Side-chain substitutions in a minibinder against a DUF4440 domain-containing protein

The starting design was a helical minibinder of 94 residues, modelled against the strands of a DUF4440 domain-containing protein from Gammaproteobacteria. All structures were computer-generated, and all effects on binding were predicted from them rather than measured.

Target sequence: MDNALEQRLKDIQPLLQELWPALARSLTQAELPALEVLGTAPSHIELRKDVYDQTHALFMEWRSALESYLGHLIVHANGRCYAEFDVLCAHPTKPKWVVEAVTAWGQQGAVKTELRLLPALE

Starting design: MERSLRLLAKVAEVKSILFRRGSYDDESAKEVAVEVFDEEELRLVAKMYERGEEEQGESPAERLYREGFEGPTAPKKGWREVLAEAVEEKRRRS

Binder helix 1 laid L5 and L8 against target L88 and V98, and reached target E84 and D86 with K15 and target H72 with F19. Helix 3 covered the target's C-terminal segment, while helix 4 and the following loop met target H76, Y82 and W105. Each variant was made from, and compared with, the best design so far, termed the incumbent.

1. E70P replaced a binder loop glutamate whose backbone hydrogen-bonded to target H76. The variant was predicted to be better able to bind the target and became the incumbent. Proline kept the hydrogen bond and added packing against target H76 and R80. Its ring may have helped both by supplying contact surface and by stiffening the loop.

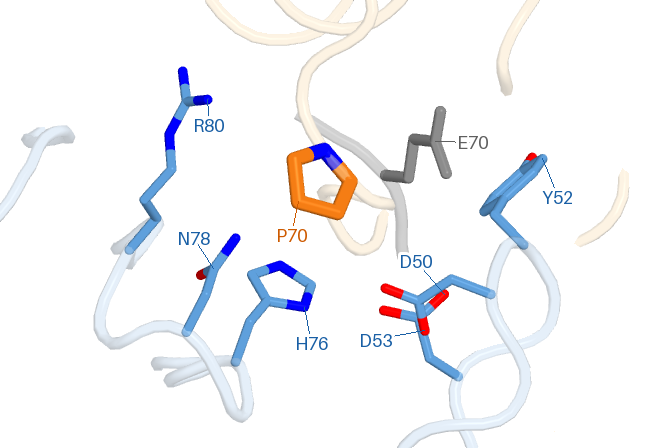
E70P, with the old side chain in gray, the new in orange, and target residues including Y52, H76 and R80 in blue. These views use one predicted model apiece and draw its polar contacts as dashes; only those that persist from model to model count as bonds in the text.

2. L64A shortened a helix 4 leucine that rested on target Y82 and W105. Taken on its own, it appeared to favor binding in the model and was carried forward. Alanine touched both aromatic residues, and binder K15 gained a salt bridge to target E100. A smaller nonpolar group possibly let the helix settle more comfortably.

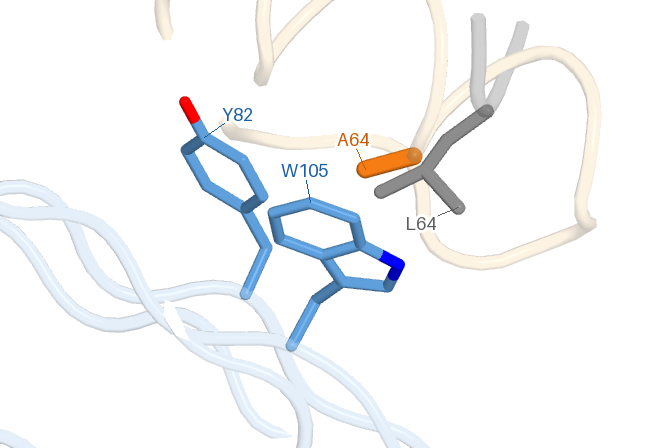
L64A beside target Y82 and W105.

3. G57D placed an acid at a binder loop glycine that only grazed target R116. There was reason to expect weaker binding, and the incumbent stood. Aspartate found no lasting partner, and binder Q56 and S59 lost their packing on target W97 and R116, respectively. The loop may have depended on glycine's conformational freedom.

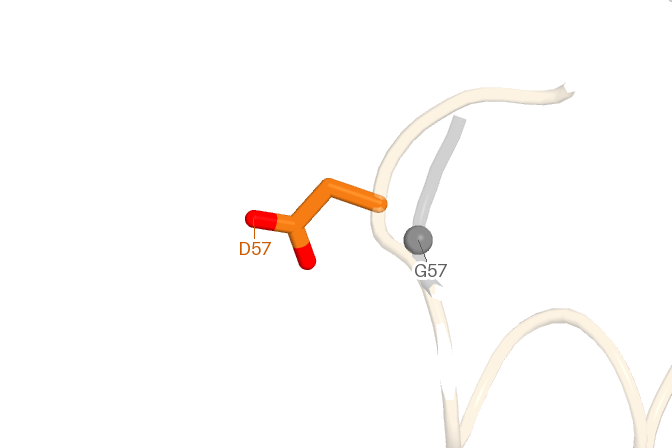
G57D, with no target residue near enough to be drawn.

4. M48W enlarged a helix 3 methionine that lay against target L121. It was computed to be unfavorable for binding and was set aside. Tryptophan added contacts with target L118 and P119, hydrogen-bonding to the latter's backbone, but binder R3, S4 and L8 lost contacts along the same segment. The indole probably competed with helix 1 for space.

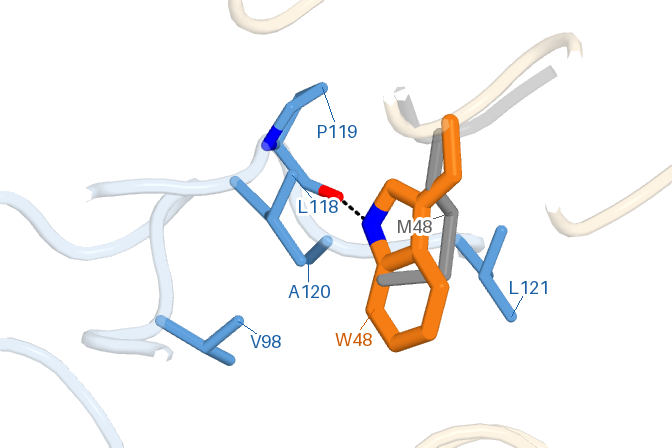
M48W among target L118, P119, A120 and L121.

5. P60I exchanged the helix 4 proline seated on target T103, W105, E114 and R116. This variant was predicted to leave the binder less able to bind, so proline stayed. Isoleucine allowed a backbone hydrogen bond to target E114 but lost R116, and binder A64 parted from target Y82. The compact ring may have positioned the helix better.

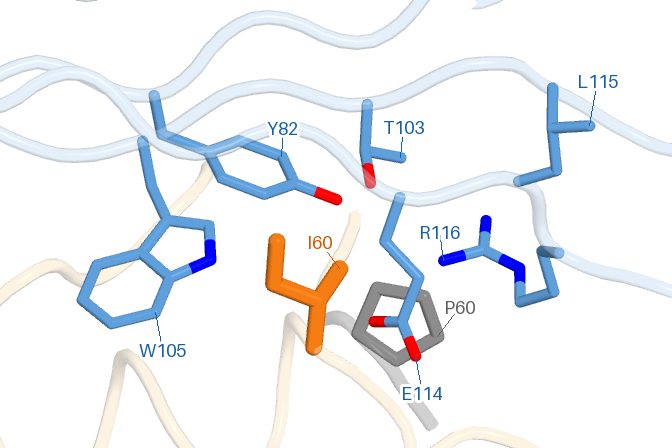
P60I with target T103, W105, E114 and R116.

6. G71V added a side chain at a binder loop position in marginal contact with target Y52, I74 and Y82. By itself, the substitution appeared to favor modelled binding, and it was retained. Valine packed against target Y82, and covering that ring plausibly outweighed the loss of the hydrogen bond between binder P70 and target H76.

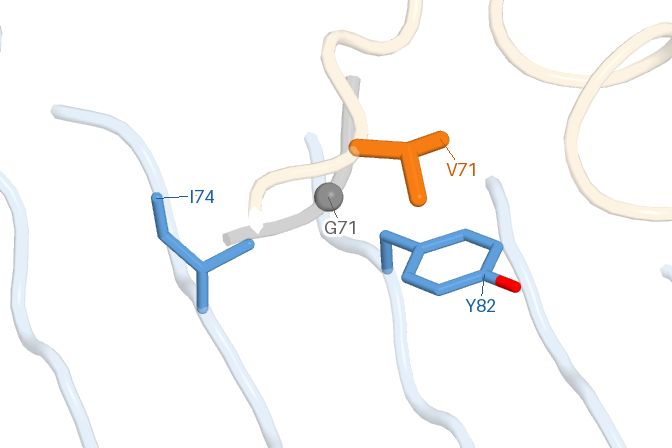
G71V next to target I74 and Y82.

7. F69L removed a binder loop ring that lay on target R80, W105 and G106. There was reason to expect much weaker binding, and phenylalanine was kept. Leucine still touched target R80 but exchanged W105 and G106 for H76 and Y82, suggesting that the original patch called for the reach and flat face of an aromatic ring.

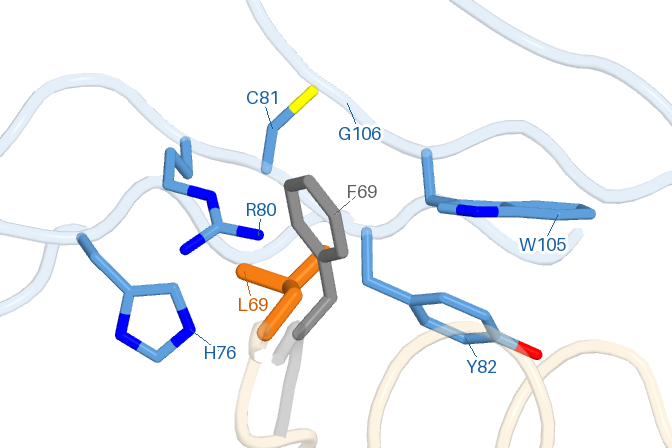
F69L amid target H76, R80, Y82, W105 and G106.

8. F19W enlarged the helix 1 phenylalanine that contacted target F59, M60, H72 and L73 and made a backbone hydrogen bond to R48. It was predicted to be strongly unfavorable for binding and was discarded. Tryptophan preserved that bond but traded target H72 and L73 for E61, probably being too large to sit as phenylalanine had.

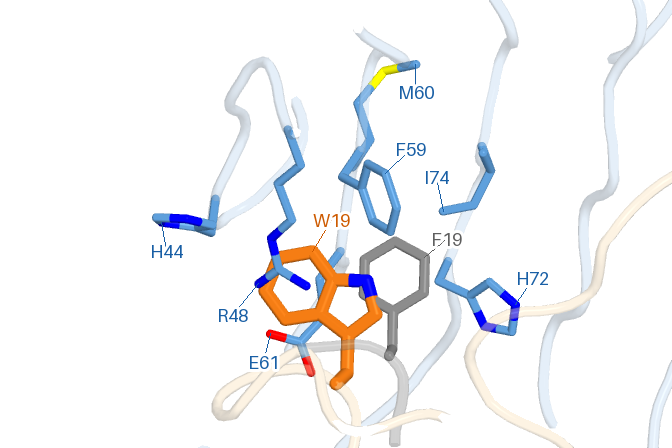
F19W with target R48, F59, M60, E61 and H72.

9. G68W replaced a binder loop glycine whose backbone hydrogen-bonded to target R80. The variant was modelled as less able to bind and was not retained. Tryptophan touched target R80, C81, W105 and G106, but the hydrogen bond disappeared and the binder shifted on the target. Accommodating the ring apparently cost more than its contacts returned.

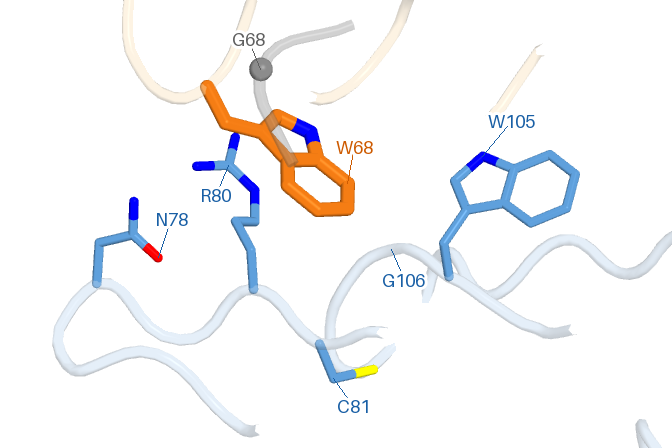
G68W near target R80, C81, W105 and G106.

10. R3F exchanged a helix 1 arginine that leaned on target L121. Taken alone, it appeared to disfavor binding in the prediction, and arginine remained. Phenylalanine touched the same leucine and gained no further partner. Contacts changed farther along the helix, but did not clearly explain the result.

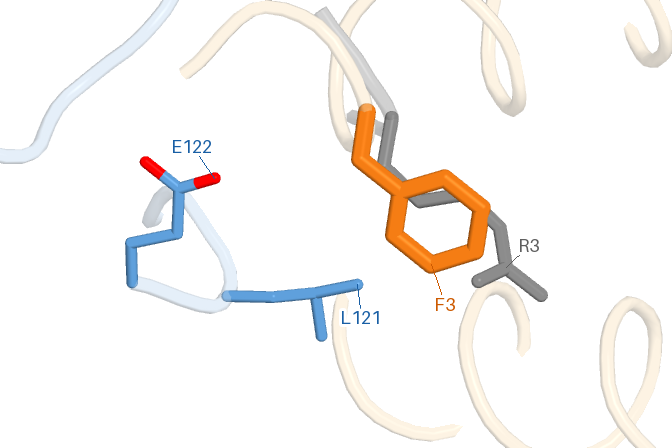
R3F beside target L121 and E122.

11. A64D introduced a charge at the helix 4 alanine facing target Y82 and W105. Binding was expected to be far weaker, and the incumbent was unchanged. Aspartate hydrogen-bonded to target W105 and formed a salt bridge with K112, yet it lost Y82 and the binder moved. These polar bonds probably could not repay the cost of stripping water from a carboxylate at an aromatic surface.

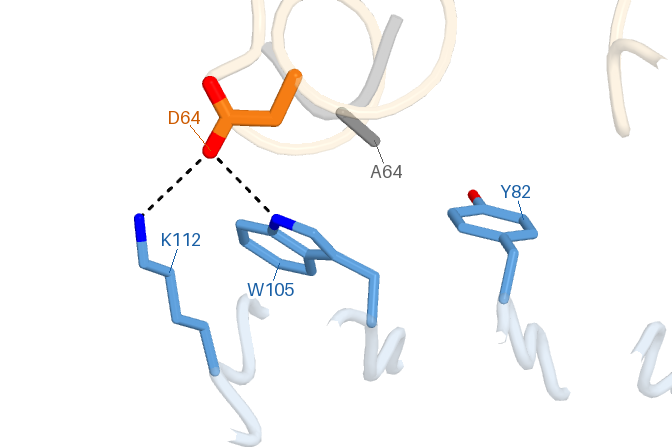
A64D with target Y82, W105 and K112.

12. L7F enlarged a helix 1 leucine that scarcely reached target L121. It was computed to be roughly neutral for binding and was not adopted. Phenylalanine did pack against that target residue, but the contact was perhaps too peripheral to matter.

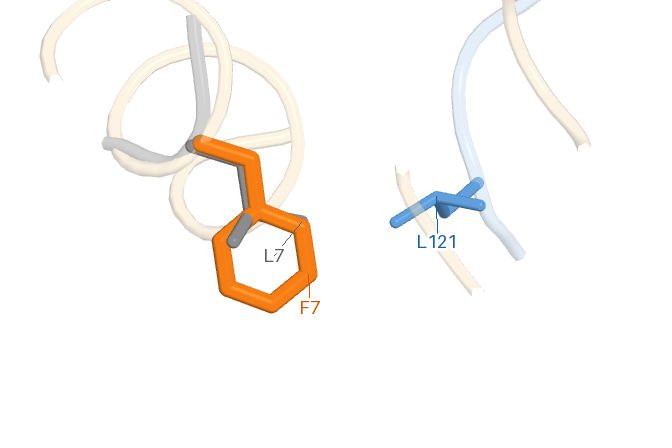
L7F alongside target L121.

13. F19T put a small polar residue in place of the helix 1 ring lodged against target F59, M60, H72 and L73. The variant was predicted to be far less able to bind and was rejected. Threonine kept the backbone bond to target R48 and hydrogen-bonded to E61, but packed only on F59. Together with F19W, this suggested a site closely matched to phenylalanine in size.

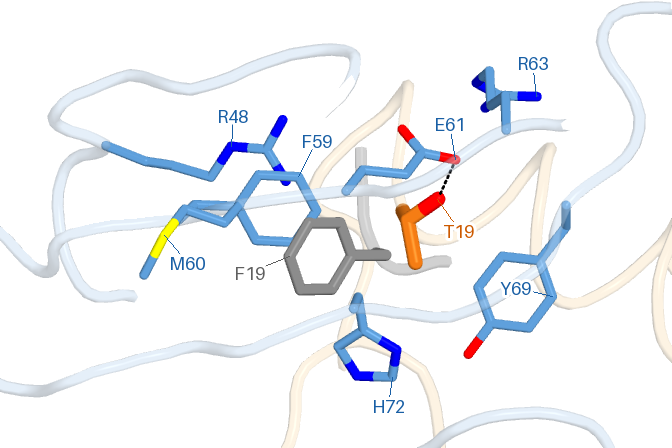
F19T among target R48, F59, M60, E61 and H72.

14. Y49F removed the hydroxyl from a helix 3 tyrosine that hydrogen-bonded to target E100 and packed against both it and L118. On its own, the substitution appeared binding-neutral in the model, and tyrosine stayed. Phenylalanine retained only target L118, implying that the hydrogen bond had offered little net benefit.

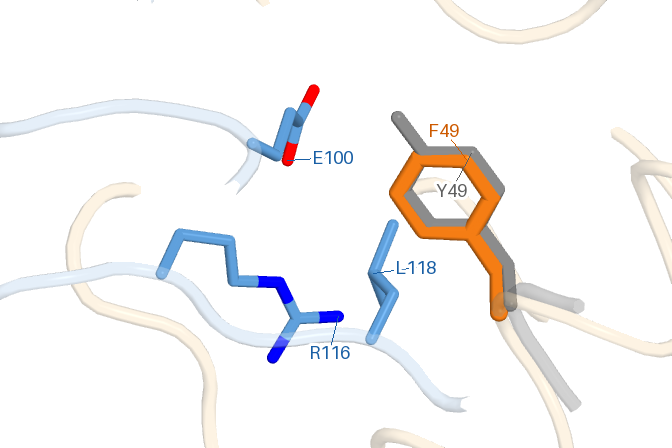
Y49F with target E100, R116 and L118.

15. M48L put a branched side chain in place of the helix 3 methionine on target L121. There was reason to expect binding neither much stronger nor much weaker, so the incumbent stood. Leucine touched target L118, A120 and L121. Being close to methionine in size, it presumably avoided the crowding inferred for tryptophan.

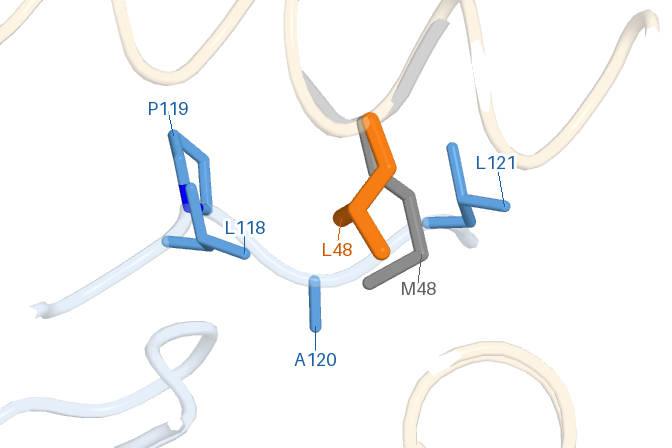
M48L against target L118, P119, A120 and L121.

16. V71D substituted an acid for the binder loop valine resting on target Y82. It was predicted to be about neutral for binding, and valine was kept. Aspartate still packed on target Y82 and hydrogen-bonded to H72, perhaps offsetting repulsion from nearby target E84. Contact with the tyrosine, shared by valine and aspartate, seemed to matter more than polarity.

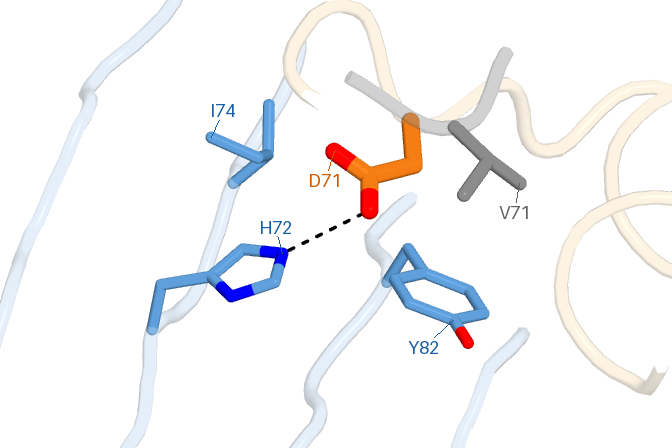
V71D near target H72, I74 and Y82.

17. K15M removed the charge of the helix 1 lysine that formed salt bridges with target E84, D86 and E100. The variant was predicted to leave the binder much less able to bind and was dropped. Methionine touched only target Y69. As the two side chains are similar in size, the likely cause was the loss of a positive partner for the acidic cluster.

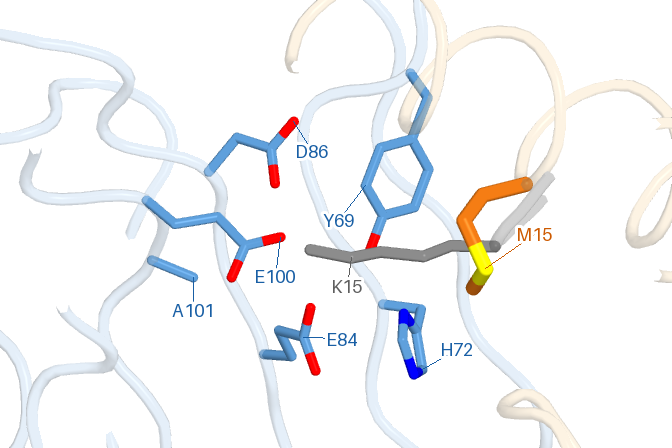
K15M with target Y69, E84, D86 and E100.

The best design overall carried E70P, L64A and G71V. It was predicted to bind far better than the starting design, and its interface was modelled with confidence.

Final design: MERSLRLLAKVAEVKSILFRRGSYDDESAKEVAVEVFDEEELRLVAKMYERGEEEQGESPAERAYREGFPVPTAPKKGWREVLAEAVEEKRRRS

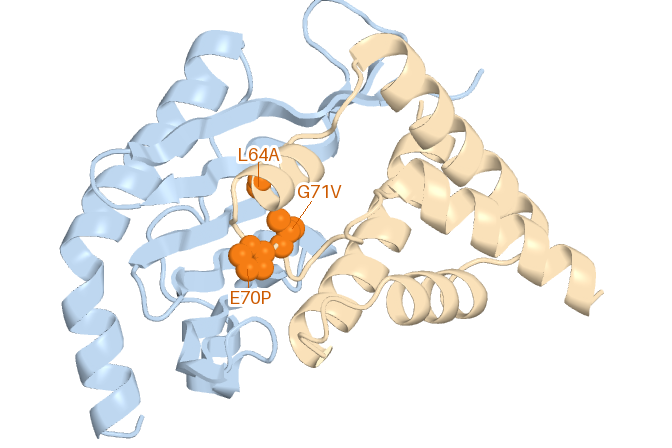
The final complex, with the target in pale blue, the binder in pale orange, and the side chains changed by L64A, E70P and G71V as orange spheres.

Among the positions tested, the predictions placed the most weight on binder residues 15, 19, 64 and 69. They favored lysine at 15, opposite target E84, D86 and E100, and phenylalanine at 19, against target F59, M60, H72 and L73, where larger and smaller replacements both fared badly. Around target W105 they favored phenylalanine at 69 and a small nonpolar residue at 64. Prolines at binder positions 60 and 70, glycines at 57 and 68, arginine at 3, and a side chain at 71 that reached target Y82 supported this arrangement, whereas binder positions 7, 48 and 49 tolerated conservative substitutions.

The predictions argued against an acid at binder position 57 or 64 and against tryptophan at 19, 48 or 68. New contacts alone were a poor guide, since several unfavorable variants gained hydrogen bonds or packing. Predicted binding was best served by side chains that complemented the target's acidic cluster and fitted its aromatic surfaces without displacing their neighbors.